Interviewer: Which surface of the target does this nanobody cover?

Designer: A mostly helical face, with neighboring loops, on a DUF433 domain-containing protein from Halobacteria. All structures and binding effects here are computed, not measured.

Interviewer: The target sequence is: MKSITTDADVLGGDPRLAGTRIGVAHVYRRYENGEAPEEIAAGYDGISVADVHAALAYAFDNPETLREIDREARAAVDRIRDERPVDPDEIIERA

The starting binder is: EVQLVESGGRLVRTGGSLRLSCAASGFTSDIYVMGWFRQAPGKEREVVAAIVSDAGYATHASFVKGRFTISRDNAKNTVYLQMNSLKPEDTAVYYCAALSRENLNDPSEQAYWGQGTQVTVSS

Co-folded model of the target and the binder:
């Protein structure tokens, strides 16, 4: 069973399954959407059902952390939406 | 260097389906969010769907009402938009955009944008 860890360089420090880029919030959302732990584990290479349960246990014990992750995600999408229209010439030069 | 390349836009009939794709390349840091935005002539840009970090954490605009689904290829920085039950009001240029974690931490930095792909839904 993989531990739950944080690293500033991976997922911005969000909790994840150690040795992976699979976030606790990612597992939790699939579970909340009705997927069984076995289905969630099957969706990732190298992830066991026990790993899924470890992520869910962390999520249930840390609800404020999960809410903060969601708030940041929503804010980022809103920020992209609210950018002013970019001149096509500006887009080309930035690419 | 950094590129987002959309593909898959075309003319389809009302009720038809399309799959758009967006391939990201040249990024040297984590891509925090990738998403689909659309803009019809004379209208403001709007969010269609976005996926945060990897493929399992996604949001969709309420106007899609389950008709569109965003997904991500876990093996690459590619996101897809599956569009079903298309309506004439879905006609727009669809843009892929991405924001890295570093961009997130600096409000003055702009997201990266693709060139857009035209989707046209005929009656």
């Amino acid at each position: 069973m993989k531990s739950i860890t944080t690293d500033a360089d991976v997922l911005g420090g969000d909790p994840r399954l150690a040795g992976t880029r699979i976030g606790v919030a990612h597992v939790y959302r699939r579970y909340e959407n009705g997927e069984a732990p076995e289905e969630i584990a099957a969706g990732y290479d190298g992830i066991s059902v026990a790993d899924v349960h470890a992520a869910l246990a962390y999520a249930f014990d840390n609800p404020e952390t999960l809410r903060e992750i969601d708030r940041e995600a929503r804010a980022a999408v809103d920020r992209i939406r609210d950018e002013r229209p970019v001149d096509p010439d500006e887009i080309i030069e930035r690419a | 260097e950094v590129q987002l390349v959309e593909s898959g836009g075309r003319l389809v009939r009302t009720g038809g389906s399309l799959r758009l794709s967006c391939a990201a390349s040249g990024f040297t840091s984590d891509i925090y969010v990738m998403g689909w935005f659309r803009q019809a002539p004379g209208k403001e840009r709007e969010v269609v769907a976005a996926i945060v970090s990897d493929a399992g954490y996604a949001t969709h605009a309420s106007f899609v009402k389950g008709r569109f689904t965003i997904s991500r290829d876990n093996a690459k920085n590619t996101v897809y938009l599956q569009m079903n039950s298309l309506k004439p009001e879905d006609t727009a240029v669809y843009y892929c955009a991405a924001l890295s974690r570093e961009n997130l931490n600096d409000p003055s930095e702009q997201a990266y944008w693709g060139q857009g792909t035209q989707v046209t839904v005929s009656s």

Numbering runs sequentially along each chain, with no antibody scheme. Each round swaps binder residues in the baseline, the best design so far. What's the predicted effect of Y32→I on binding?

Designer: Negative, strongly so. In CDR1, Y32 rests against target E72, A73 and A76 and hydrogen-bonds to the A73 backbone. With isoleucine, no reliable pose emerges, suggesting that tyrosine's ring, hydroxyl or both matter.

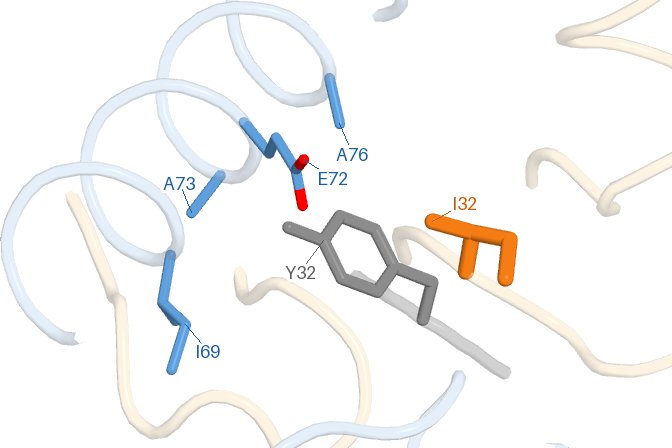
Y32→I near target E72, A73 and A76, with the old side chain gray, the new orange and target residues blue. Dashes in these pictures mark polar contacts in a single prediction; the text goes by what most predictions agree on, which may be fewer bonds.

Interviewer: Is D30→G + L104→I expected to hurt binding?

Designer: Yes, it hurts. CDR1's D30 forms a salt bridge with target R21, while CDR3's L104 touches target E72 and hydrogen-bonds through its backbone to R79. The variant's placement is uncertain; either the lost charge or isoleucine's different branching could be responsible.

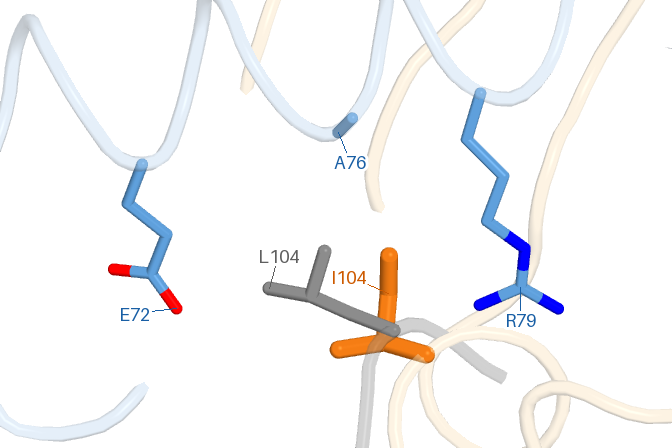
L104→I beside target E72, A76 and R79.

Interviewer: Does R101→P + Q110→Y help or hurt predicted binding?

Designer: It hurts badly. In CDR3, R101 lies against target L11 and G12, hydrogen-bonding to the L11 backbone, and Q110 meets target E83. The variant has no dependable pose. Proline cannot donate a hydrogen bond, though the tyrosine may share the blame.

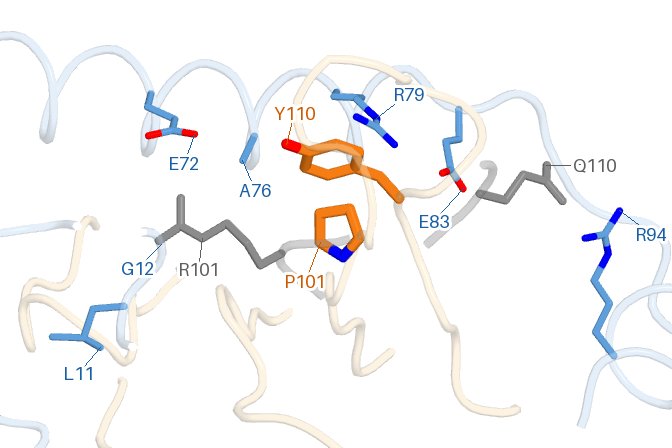
R101→P + Q110→Y laid onto the earlier pose, near target L11, G12 and E83.

Interviewer: Is modelled binding stronger or weaker with A58→E + Q110→K?

Designer: Stronger, and this becomes the baseline. CDR2's A58 grazes target R29, whereas glutamate finds no steady partner. K110 keeps the contact with target E83, where positive charge may suit the acid. Yet binder Y57 and R101 lose hydrogen bonds to target D70 and L11, so contacts don't readily explain the gain.

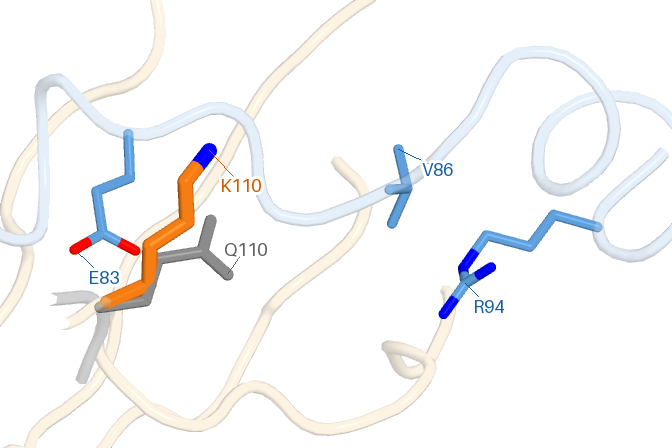
Q110→K near target E83, V86 and R94.

Interviewer: What's the computed effect of Y32→Q + A111→V?

Designer: Very negative. Binder Y32 now leans on target A76, while CDR3's A111 sits against target I80 and makes a backbone hydrogen bond to E83. The variant cannot be placed confidently. Losing the ring might suffice, and valine may add crowding.

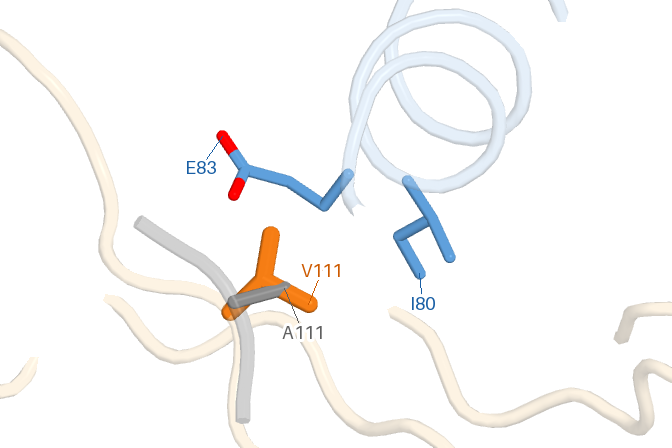
A111→V beside target I80 and E83.

Interviewer: Does Y32→W + Y57→K hurt predicted binding?

Designer: Yes, severely. CDR2's Y57 spreads across target R29, D70, A73 and R74, where the arginines could repel lysine. Tryptophan may fit poorly in Y32's place against target A76. Without a trustworthy pose, both ideas remain guesses.

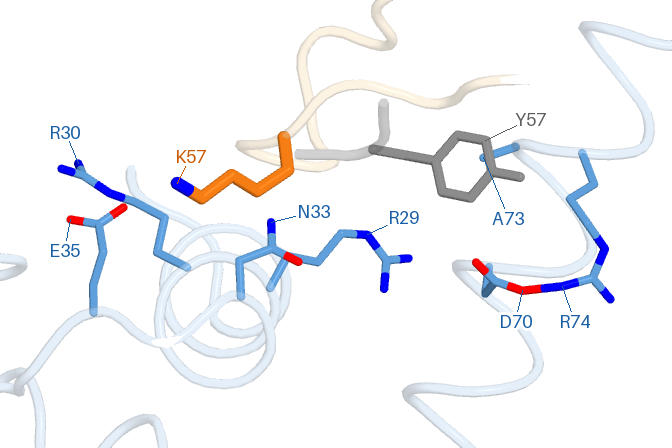
Y57→K laid onto the earlier pose, near target R29, D70, A73 and R74.

Interviewer: Should A50→W + A111→D help or hurt?

Designer: It's predicted to hurt greatly. CDR2's A50 meets target V77, and binder A111 meets target I80. No convincing complex emerges afterward. Tryptophan may be too bulky, and aspartate would put a charge beside a hydrophobic side chain.

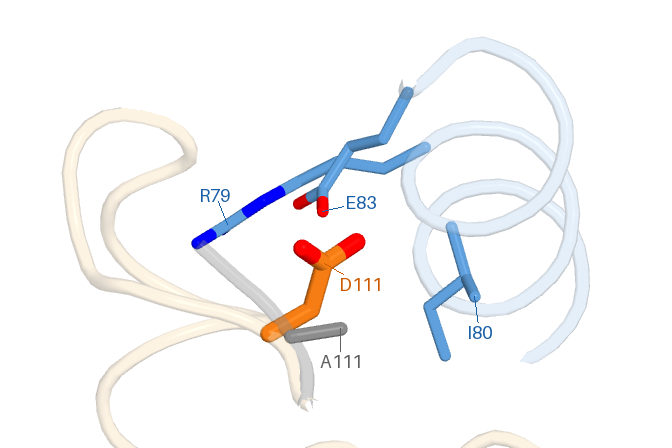
A111→D laid onto the earlier pose, near target R79, I80 and E83.

Interviewer: Pick the word for predicted binding with G56→K + P107→T: stronger or weaker?

Designer: Weaker. In CDR2, the G56 backbone hydrogen-bonds to target H26 and R29; lysine merely brushes H26, and binder A50 loses contact with target V77. CDR3 position 107 skims target R79 either way, so losing glycine's backbone freedom seems the likelier cause.

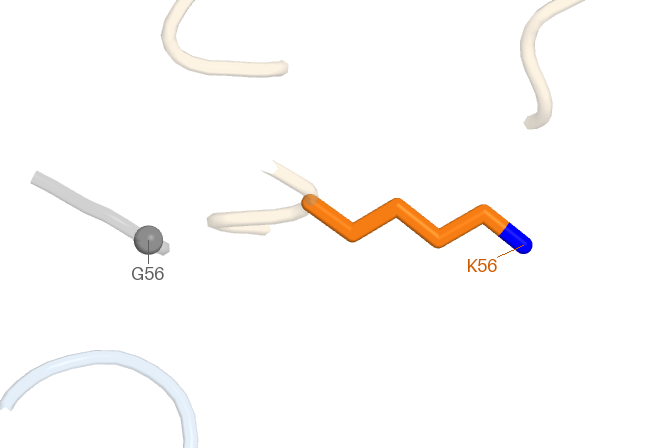
G56→K with the old binder laid onto the new pose, and no target residue close enough to draw.

Interviewer: What effect is expected from Y32→F + D54→S?

Designer: A strongly negative one. CDR2's D54 touches target L11, forms a salt bridge with R21 and hydrogen-bonds through its backbone to H26. Serine drops the charge, while phenylalanine removes Y32's hydroxyl. The pose becomes unreliable, and either loss could explain it.

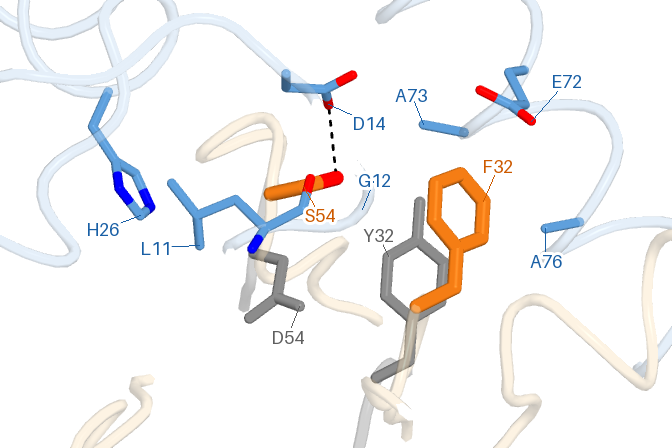
Y32→F + D54→S near target L11, H26, A73 and A76.

Interviewer: Does P107→L + K110→Y hurt modelled binding?

Designer: Yes, by a lot. Binder P107 only skirts target R79 but may shape CDR3, while binder K110 contacts target E83. As in the earlier round with tyrosine at 110, the pose is unresolved, but neither round isolates that swap.

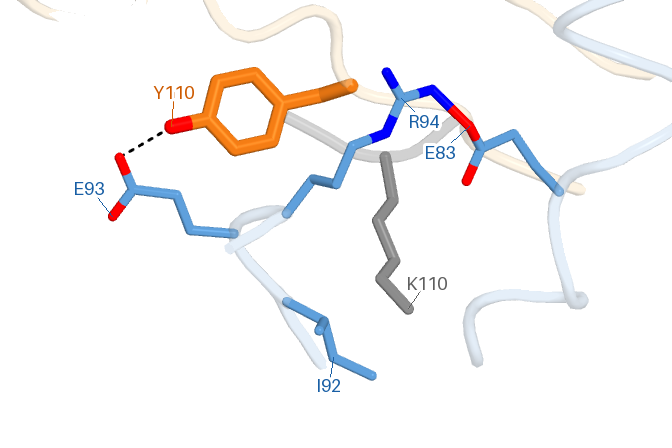
K110→Y near target E83, E93 and R94.

Interviewer: Does E109→G help or hurt in the predictions?

Designer: It helps, and joins the baseline. This CDR3 position makes a backbone hydrogen bond to target R79 before and after, so the contacts offer no explanation. Perhaps glycine lets the loop hold that bond with less strain.

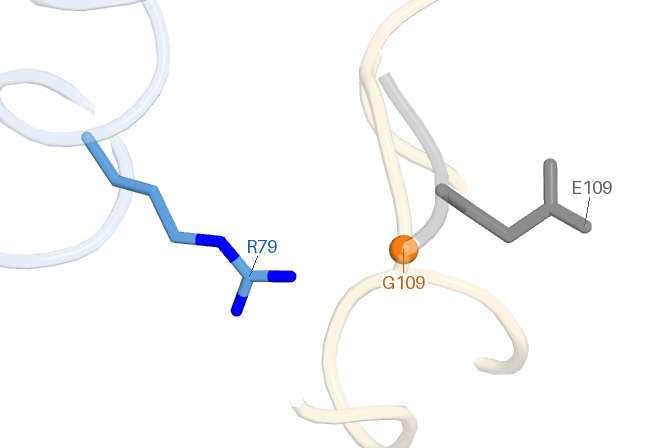
E109→G beside target R79.

Interviewer: With Y32→L + L104→I, is computed binding stronger or weaker?

Designer: Much weaker. Binder Y32 covers target A73 and A76, and the binder's L104 backbone bonds to target R79. The variant has no settled placement. Both replacements are hydrophobic, so that property alone seems insufficient at one position or both.

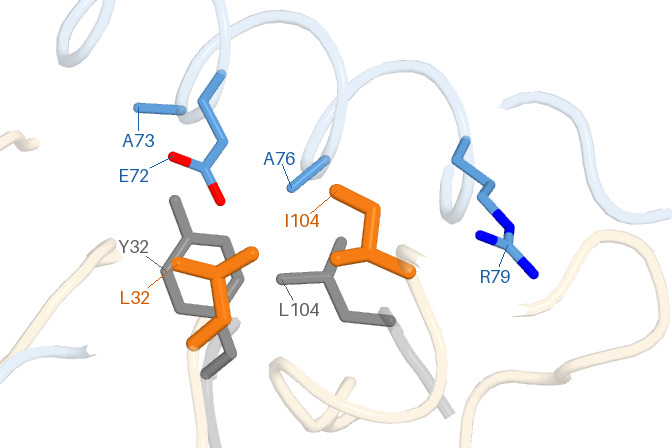
Y32→L + L104→I near target E72, A73, A76 and R79.

Interviewer: What's the predicted effect of A55→V + E102→R?

Designer: Positive, and both enter the baseline. In CDR2, valine keeps alanine's backbone hydrogen bond to target R29 and adds hydrophobic contact with I69 and A73. CDR3 position 102 has no steady partner either way, making valine the likelier, though unproven, contributor.

Packing also shifts elsewhere. Binder V33 gains target A76 and V77, and binder Y57 gains V77. Meanwhile binder K110 loses its packing against target E83, as do binder A111 and W113 against target I80.

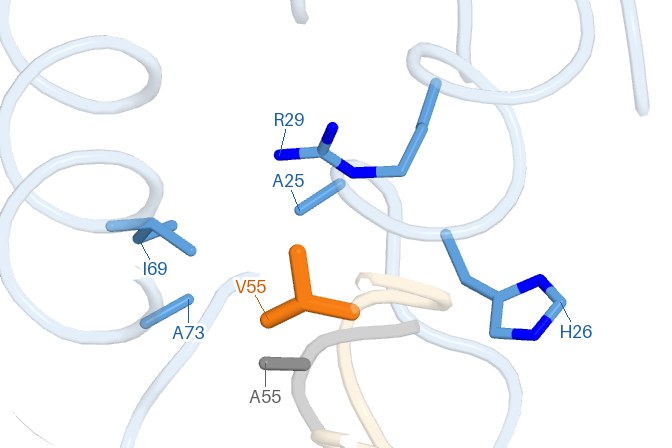
A55→V near target R29, I69 and A73.

Interviewer: Does N103→G + D106→N hurt?

Designer: No, predicted binding is essentially unchanged, so the baseline stays. In CDR3, N103's backbone hydrogen bond to target R79 gives way to a glancing contact, and position 106 hardly reaches R79 in either form. That bond appears dispensable here.

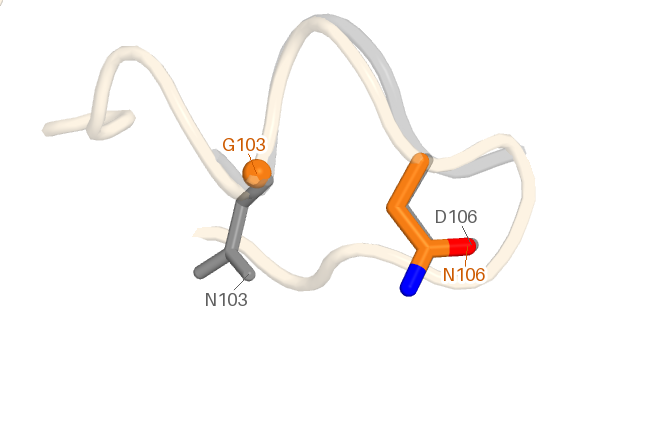
N103→G + D106→N, with no target residue near enough to draw.

Interviewer: Is Y57→M expected to help or hurt?

Designer: Neither, and the baseline keeps tyrosine. Methionine still lies against target R29, A73 and R74, but lacks the V77 contact and the hydrogen bond to R74. Binder V33 and V55 also lose contact with target V77 and A73, respectively. A long, uncharged side chain may cover enough of this patch.

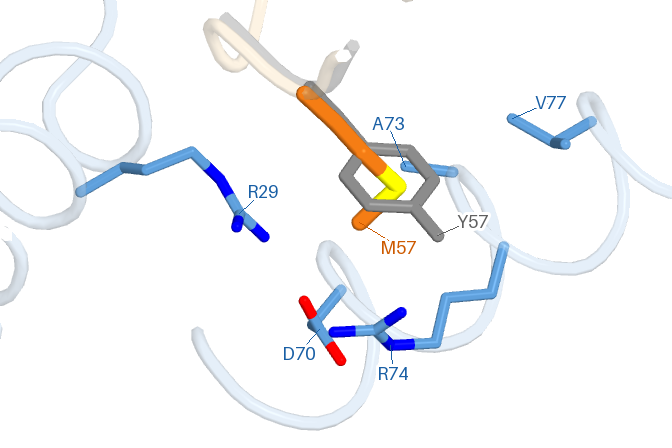
Y57→M near target R29, A73, R74 and V77.

Interviewer: Stronger or weaker predicted binding for G35→F + R101→F?

Designer: Far weaker. Binder R101 now forms salt bridges with target D14 and E72, touches G12 and hydrogen-bonds to the L11 backbone. Phenylalanine's side chain cannot supply those polar interactions. Another ring may not fit at CDR1's G35, which just reaches target I80. No credible pose emerges to separate these possibilities.

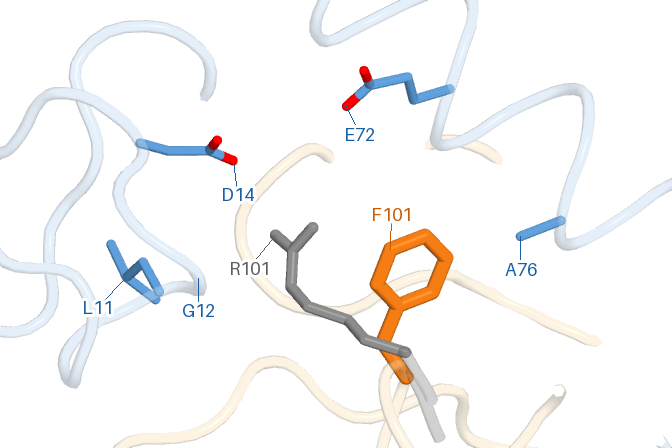
R101→F near target L11, G12, D14 and E72.

Interviewer: Which design comes out best overall?

Designer: The one carrying A58→E + Q110→K + E109→G + A55→V + E102→R. It is predicted to bind far better than the start, with a confidently modelled interface.

Its sequence is: EVQLVESGGRLVRTGGSLRLSCAASGFTSDIYVMGWFRQAPGKEREVVAAIVSDVGYETHASFVKGRFTISRDNAKNTVYLQMNSLKPEDTAVYYCAALSRRNLNDPSGKAYWGQGTQVTVSS

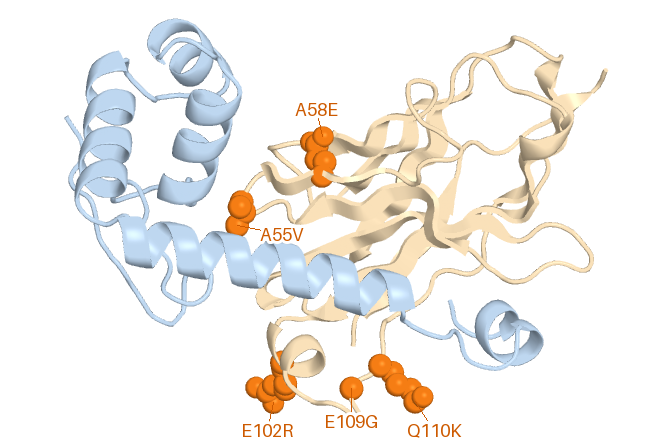
The final complex, with the target pale blue, the binder pale orange and side chains that differ from the start as orange spheres.

Interviewer: So what does this target want from a binder?

Designer: The predictions favor hydrophobic coverage of the target's helical A73, A76, V77 and I80, supplied by binder Y32, V33, F37, A50, V52, V55 and L99. Tyrosine is preferred at 32, although only its swap to isoleucine is seen alone. Position 57 accepts tyrosine or methionine.

Around that core, they favor arginine at binder position 101, facing target D14 and E72, and backbone hydrogen bonds from binder V55, G109 and A111 to target R29, R79 and E83, respectively.

More tentatively, since the evidence comes from paired swaps, they favor keeping binder D54, G56 and L104, and avoiding bulk at 35, 50 and 111, lysine at 57 and tyrosine at 110.